# Mutating a minibinder against a Fis family transcriptional regulator

The target was a Fis family transcriptional regulator from Lachnospiraceae, or possibly one domain of it.

Target sequence: MKGKHRVIVSTKRLKYDFEIRRNITIIQGDSATGKTTLVDMIREAVNNPSGASVDLVCDKKCFVLDGTLWKEQLAAVSDSIVFIDEGNEFIKTIEFSKFIQNTDNYYVIVTRESLPALPYSVEEIYGIKTSGKYGRLEQKFNEFYRI

Starting binder, a 94-residue minibinder: SITRKDKMSAERIREQINFVLQMYRAKENVAAAAQILIESLKIVLEEEIAGELRAVAKEVLELAKAFRENPNPDLEGQFKNAQRKLRRIIDRAQ

The two are predicted to dock like this:
Amino acid sequence: MKGKHRVIVSTKRLKYDFEIRRNITIIQGDSATGKTTLVDMIREAVNNPSGASVDLVCDKKCFVLDGTLWKEQLAAVSDSIVFIDEGNEFIKTIEFSKFIQNTDNYYVIVTRESLPALPYSVEEIYGIKTSGKYGRLEQKFNEFYRI
Amino acid sequence: SITRKDKMSAERIREQINFVLQMYRAKENVAAAAQILIESLKIVLEEEIAGELRAVAKEVLELAKAFRENPNPDLEGQFKNAQRKLRRIIDRAQ
Repeated sequence: MKGKHRVIVSTKRLKYDFEIRRNITIIQGDSATGKTTLVDMIREAVNNPSGASVDLVCDKKCFVLDGTLWKEQLAAVSDSIVFIDEGNEFIKTIEFSKFIQNTDNYYVIVTRESLPALPYSVEEIYGIKTSGKYGRLEQKFNEFYRI
Repeated sequence: SITRKDKMSAERIREQINFVLQMYRAKENVAAAAQILIESLKIVLEEEIAGELRAVAKEVLELAKAFRENPNPDLEGQFKNAQRKLRRIIDRAQ
């Protein structure tokens, strides 16, 4: 069954609630910090679940991929949502692009840079918009933008 | 003293432990994840590294072998303790 996968990650002070629709999602965070709070919250939830003040709700397994052993690690991961933060140079490579096209995972990549080697739709490029304690993903390119 | 290369190796080991524990908590293929960490540590231990890092890397190698065979909360706790040791090494490399 093809489906959309909802991801809810929250602390006492901030909640992200968004939907993954395609195999590659690009999130362009706030340029002021160079990193997004979203991936940090996901990382805290998956790495320290018993001691974390971060709650994560999703119908897919969630992983954060970091470092130089990405290929070996991804070979062990299937049918999951894989979050990759800015600063991981491997996301820019043709090798990574070719590898992930043969996987059944969803990839959420946070970066301010262009990733021309990756086959993503411009409709799946999002910014982050915060209102009070709620963070939302907002499409950057929308064919219905004129309205 | 602790070099920049030692810092980078400690950071990579800490990240690789995170992956093993993510797989464990997700009830996924822990044995495969542990084996990746084992192979990485064997390479690190062949290098010229600070004695503190070598001691922690040996500890993590034995934890990974044990975890591959019998993942459990006690070994998970020992991994977290090893990660704290790695963080101290990272912090002193500055």

The target's site centred on a strand carrying Phe63 and Val64, near Lys61. One flank ran from helical Ala45, Val46 and Asn47 into a loop containing Pro49. The other comprised Leu69, helical Glu72, Gln73 and Ala76, and Val77. The binder met this surface mainly through its first helix.

All structures and binding effects described here were computed, not measured in a laboratory. Each mutant was made from the working design, the best design up to that point, and compared with it.

## 1. Ala26 to Pro

Binder Ala26, in helix 1, lay against target Phe63 and hydrogen-bonded through its backbone to target Lys61. Mutating it to Pro brought a large predicted loss of affinity, and the mutant could not be placed reliably on the target. Proline lacks a backbone NH and strains helices, so it probably distorted this end of the binding helix.

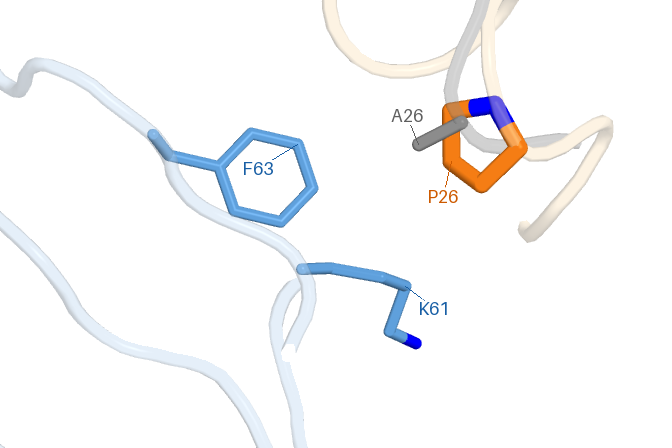
Ala26 to Pro beside target Lys61 and Phe63, with the old side chain gray, the new one orange and target residues blue. These views use one predicted model apiece and draw its polar contacts as dashes; the text follows the consensus of the predictions, so the two can differ.

## 2. Gln22 to Met

Binder Gln22, in helix 1, touched target Val46 and Phe63 and hydrogen-bonded to Asn47 and the Val64 backbone. Against the working design, the Met mutant ranked lower for predicted binding. Methionine kept the nonpolar contacts but lost the hydrogen bonds, and binder Glu15 lost contact with target Asp66. The position appeared to need glutamine's amide as well as its length.

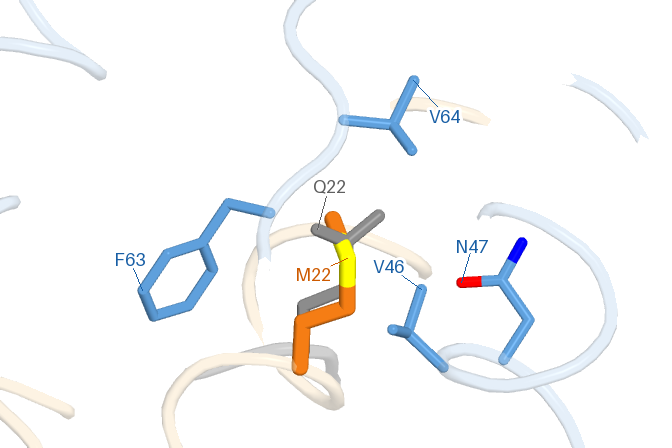
Gln22 to Met among target Val46, Asn47, Phe63 and Val64.

## 3. Gln22 to Leu, Ala26 to Ile, Ile36 to Trp and Lys80 to Ala

Binder Gln22 and Ala26 flanked target Phe63, Ile36 in helix 2 touched target Glu72, and Lys80 in helix 4 had no stable contact. Modelled binding was far weaker than that of the working design, and no dependable complex emerged. Losing the Gln22 amide and adding bulk at positions 26 and 36 were plausible causes, but could not be separated.

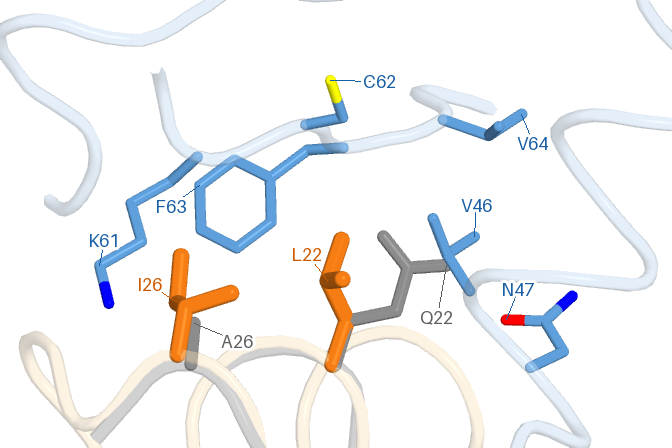
Gln22 to Leu and Ala26 to Ile, overlaid on the earlier design's pose near target Val46, Asn47, Lys61 and Phe63.

## 4. Gln16 to Asp, Arg25 to Phe, Ala26 to Gly and Lys80 to Arg

Binder Gln16 rested on target Leu69, while Arg25 touched Pro49 and hydrogen-bonded to the Val46 and Asn47 backbones. Binder Ala26 met target Lys61 and Phe63, and Lys80 had no lasting partner. The predicted outcome was a loss of affinity.

Asp16 only grazed the target, Phe25 kept just the Pro49 contact, and Gly26 kept its backbone bond but left Phe63. Binder Arg80 gained hydrogen bonds to target Asn48 and the Asn47 backbone, and binder Asn29 to the target's Ala76 backbone. These apparently did not offset the losses along helix 1.

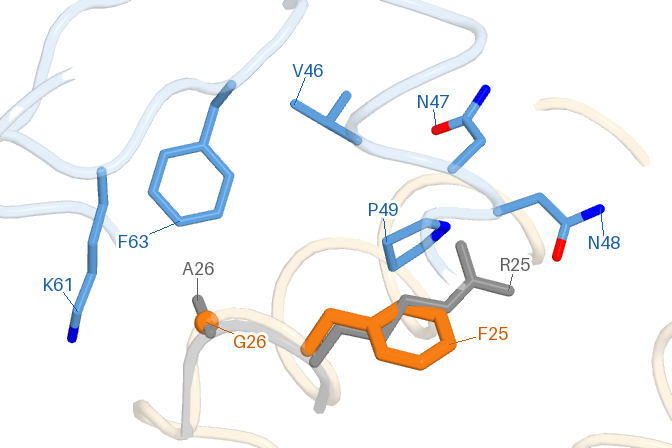
Arg25 to Phe and Ala26 to Gly near target Val46, Asn47, Pro49, Lys61 and Phe63.

## 5. Met23 to Gln

Binder Met23, in helix 1, nestled against target Phe63 and Ala76. With Gln there, predicted affinity fell sharply and the binder's placement became uncertain. The side chains are similar in size, so the likely problem was a polar amide on a hydrophobic patch.

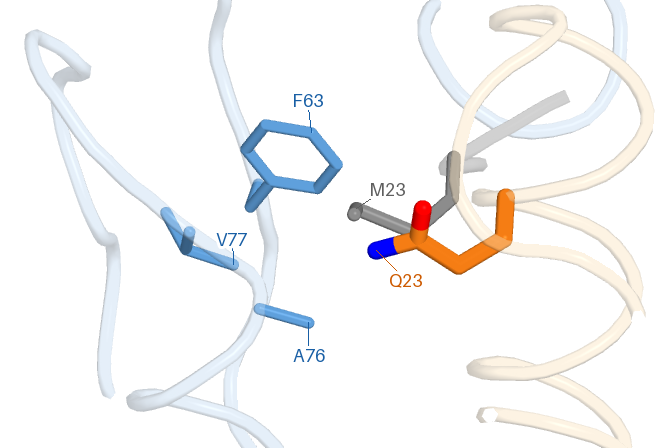
Met23 to Gln beside target Phe63, Ala76 and Val77.

## 6. Glu28 to Gly

Binder Glu28, in the loop after helix 1, brushed target Lys61 and Phe63. The Gly mutant showed a computed gain in affinity and became the working design.

Gly28 itself only skimmed Lys61, but binder Gln22 gained contact with target Val64. Binder Arg25 traded its bonds to the target's Val46 and Asn47 backbones for one to the Ala45 backbone, and leaned on Val46 instead of Asn47. Glycine's flexibility may have let the helix settle better.

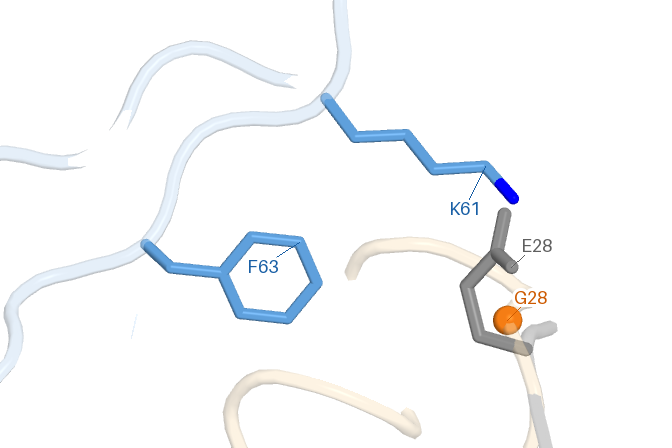
Glu28 to Gly near target Lys61 and Phe63.

## 7. Glu39 to Ile

Binder Glu39, in helix 2, made no consistent target contact. Compared with the working design, the Ile mutant ranked far lower for predicted binding. Ile39 also stayed clear of the target, yet binder Arg25 shifted from target Ala45 and Val46 back to the Asn47 backbone, and Gln22 lost its nonpolar contact with Val64. These small shifts did not explain so large a drop.

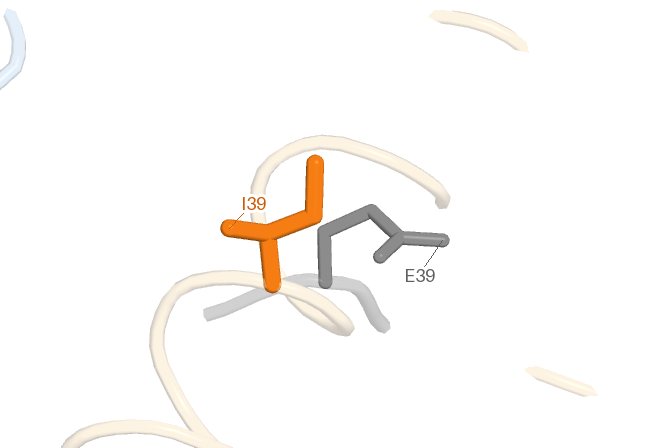
Glu39 to Ile, with no target residue close enough to draw.

## 8. Asn18 to Tyr, Met23 to Trp, Ala26 to Phe and Ile36 to Leu

Binder Asn18 touched target Asn47, Met23 met Phe63 and Ala76, Ala26 met Lys61 and Phe63, and Ile36 met Glu72. The mutant was expected to bind far more weakly, and its position on the target was unresolved. Three new aromatic rings probably overcrowded the face of helix 1, though no single mutation could be blamed.

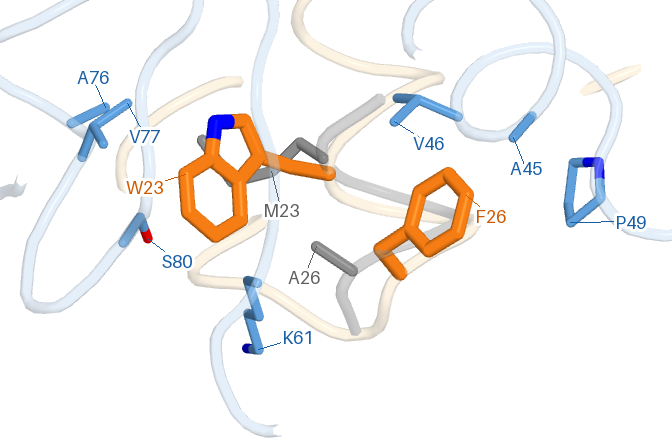
Met23 to Trp and Ala26 to Phe near target Val46, Lys61, Ala76 and Val77.

## 9. Leu21 to Asp, Arg25 to Gln, Gly28 to Ser and Lys80 to His

Binder Leu21 grazed target Val46, Asn47 and Pro49, and Arg25 lay across Ala45, Val46 and Pro49, bonding to the Ala45 backbone. Binder Gly28 skimmed target Lys61, and Lys80 now bonded to the Asn47 backbone. The prediction was a large loss of affinity, with no trustworthy binding arrangement. A charge beside a largely nonpolar flank and a shorter reach at position 25 may both have contributed.

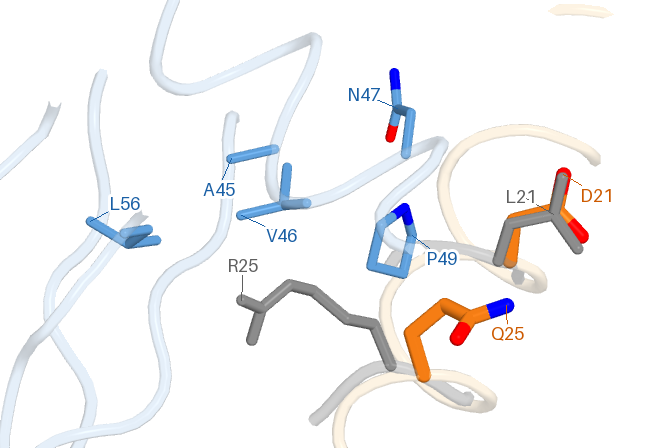
Arg25 to Gln and Leu21 to Asp near target Ala45, Val46, Asn47 and Pro49.

## 10. Glu76 to Met

Binder Glu76, in helix 4, leaned on target Pro49. Changing it to Met lowered predicted affinity. The Pro49 contact survived, so the contacts offered no clear explanation, although a polar tip may suit the neighbouring target Asn48 and Ser50 better.

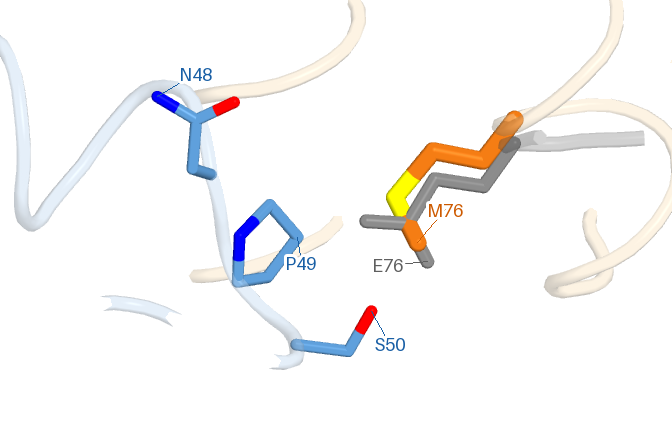
Glu76 to Met beside target Asn48, Pro49 and Ser50.

## 11. Tyr24 to Arg

Binder Tyr24, in helix 1, made only glancing contact with target Pro49. The Arg mutant suffered a steep loss in computed affinity.

Arg24 found no stable partner. Binder Asn18 lost its contact with target Asn47, Gln22 lost its hydrogen bond there, and Arg25 switched from the Ala45 backbone to that of Asn47. Binder Arg12 and Phe19 gained contacts with target Leu69 and Phe63, respectively. Such scattered changes suggested that the tyrosine helped position the helix.

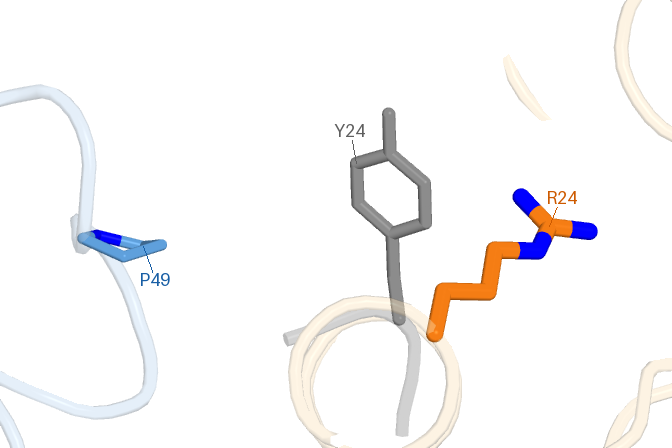
Tyr24 to Arg near target Pro49.

## 12. Gln16 to Phe, Asn18 to Tyr, Tyr24 to Phe and Lys27 to Glu

Binder Gln16 and Asn18 touched target Leu69 and Asn47, while Tyr24 and the loop residue Lys27 brushed Pro49 and Lys61, respectively. The mutant ranked far below the working design for predicted binding and had no reliable docked position. As in mutant 8, rings replacing smaller side chains may have crowded the interface, but individual effects were not isolated.

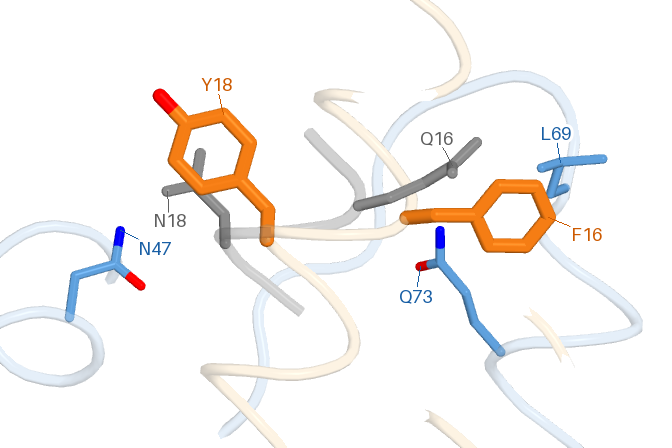
Gln16 to Phe and Asn18 to Tyr near target Asn47, Leu69 and Gln73.

## 13. Glu11 to Lys

Binder Glu11, early in helix 1, had no persistent target contact. With Lys there, modelled binding was about on par with the working design, which was retained. Lys11 made no stable contact either, which probably explained the tolerance. Binder Ile36 gained contact with target Gln73, while Gln22 and Arg25 lost contacts with Val64, Ala45 and Val46. Similar losses accompanied the large drop in mutant 7, so they were a poor guide to outcome.

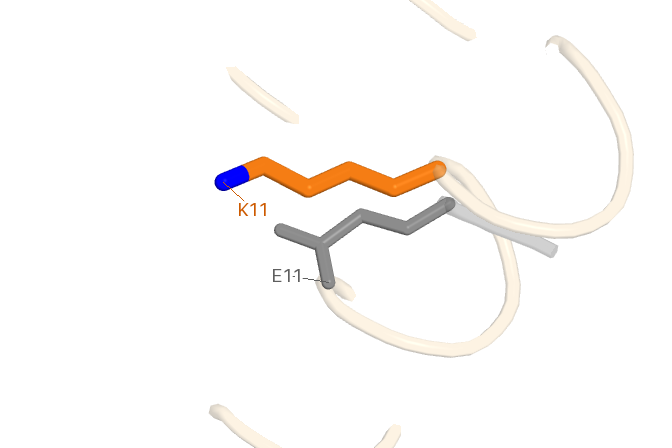
Glu11 to Lys, with no target residue within drawing range.

## 14. Glu39 to Ile, Ile43 to Lys, Glu46 to Lys and Asp91 to Arg

None of these binder residues, three in helix 2 and Asp91 in helix 4, held a stable target contact. The predicted outcome was a gain of affinity, and all four mutations entered the working design.

The new side chains also stayed off the target. However, binder Phe19 gained contact with target Phe63, Leu21 settled onto Pro49, and Glu76 hydrogen-bonded to the Ser50 backbone. The more positive charge or altered helix packing may have acted indirectly. Since Glu39 to Ile alone had been strongly unfavourable, its effect evidently depended on the accompanying mutations.

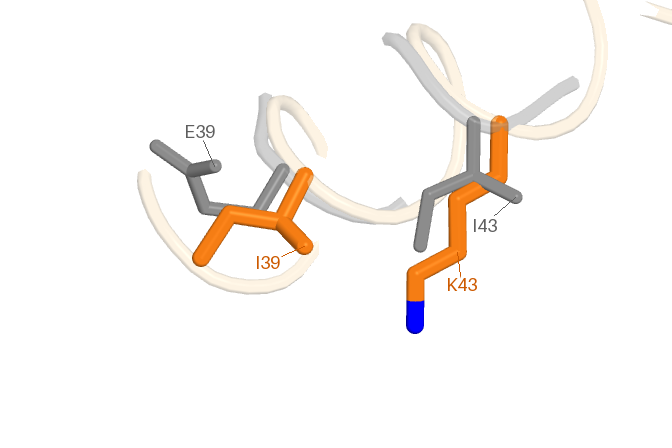
Glu39 to Ile and Ile43 to Lys, with no target residue near enough to show.

## 15. Phe19 to Trp

Binder Phe19, in helix 1, sat against target Phe63, Gln73 and Val77. Enlarging it to Trp caused a large drop in predicted affinity. Trp19 kept those contacts and added target Leu65, but binder Leu21 and Tyr24 lost Pro49, and Arg25 moved from the Ala45 backbone to those of Val46 and Asn47. The larger ring probably levered the helix out of position.

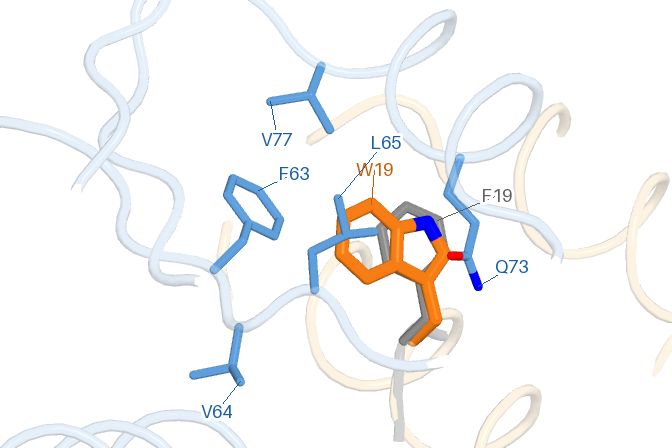
Phe19 to Trp among target Phe63, Leu65, Gln73 and Val77.

## 16. Gln16 to Tyr

Binder Gln16 still rested on target Leu69. The Tyr mutant showed a major computed loss of affinity and could not be docked with any certainty. A rigid ring may fit poorly here, consistent with the Phe16 in mutant 12, while the short Asp16 of mutant 4 had scarcely reached Leu69.

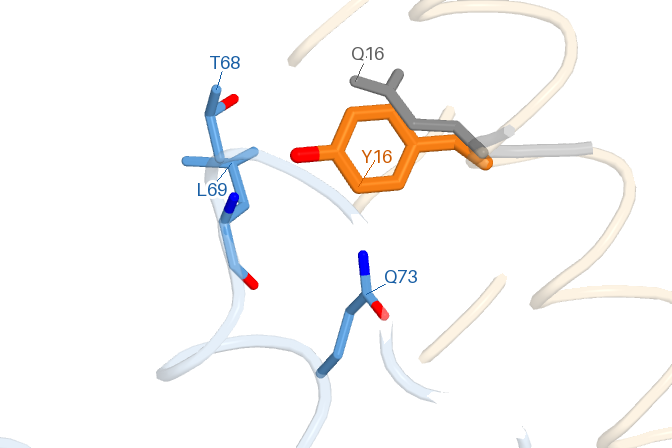
Gln16 to Tyr beside target Thr68, Leu69 and Gln73.

## 17. Met23 to Val, Arg25 to Val, Ala26 to Gln and Ile36 to Ser

Binder Met23 met target Phe63 and Ala76, Arg25 spanned Ala45, Val46 and Pro49, Ala26 touched Lys61 and Phe63, and Ile36 touched Glu72. The mutant ranked far lower than the working design for predicted binding.

Val23 kept only Phe63, Val25 kept only Pro49, and Ser36 hardly reached Glu72. Gln26 added contact with target Val46 and a hydrogen bond to the Cys62 backbone, while binder Lys27 and Ala32 engaged target Lys61 and Ala76, respectively. Binder Leu21, Tyr24 and Glu76 all lost target Pro49. The thinner coverage probably outweighed the additions.

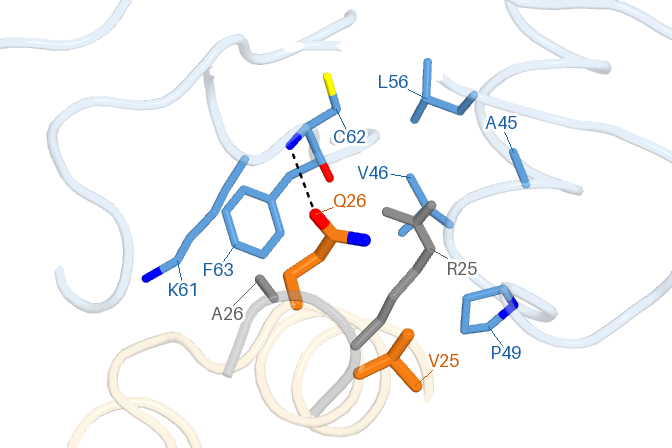
Ala26 to Gln and Arg25 to Val near target Val46, Pro49, Lys61, Cys62 and Phe63.

## The final design and what the predictions favored

Mutant 14 was the best overall, carrying Glu28 to Gly, Glu39 to Ile, Ile43 to Lys, Glu46 to Lys and Asp91 to Arg. It ranked far above the start for predicted binding, with a confidently modelled interface.

Final sequence: SITRKDKMSAERIREQINFVLQMYRAKGNVAAAAQILIISLKKVLKEEIAGELRAVAKEVLELAKAFRENPNPDLEGQFKNAQRKLRRIIRRAQ

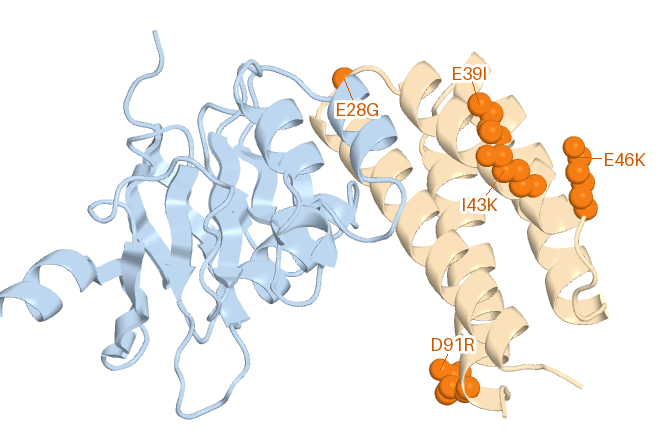
The final complex, with the target pale blue, the binder pale orange and side chains differing from the start as orange spheres.

The predictions favored a closely fitted hydrophobic group around target Phe63: Phe at binder position 19, a long nonpolar Met at 23 and a small Ala at 26. Between them, binder Gln22 supplied an amide for target Asn47 and the Val64 backbone. Binder Gln16, Asn18 and Ile36 covered target Leu69, Asn47 and Glu72, respectively, though only position 16 was mutated alone.

Around target Pro49, they favored binder Leu21 and Tyr24, with a long Arg25 reaching the Ala45 backbone. Helix 4 contributed polar side chains, with binder Glu76 bonding to target Ser50 and Lys80 to Asn48.

They disfavored larger rings at binder positions 16 and 19, Pro at 26, Arg at 24, a polar residue at 23 and removal of the polar groups at 22 and 76. The predicted gains came from leaving the main contact residues intact while placing Gly in the adjoining loop and changing a group of residues away from the interface together.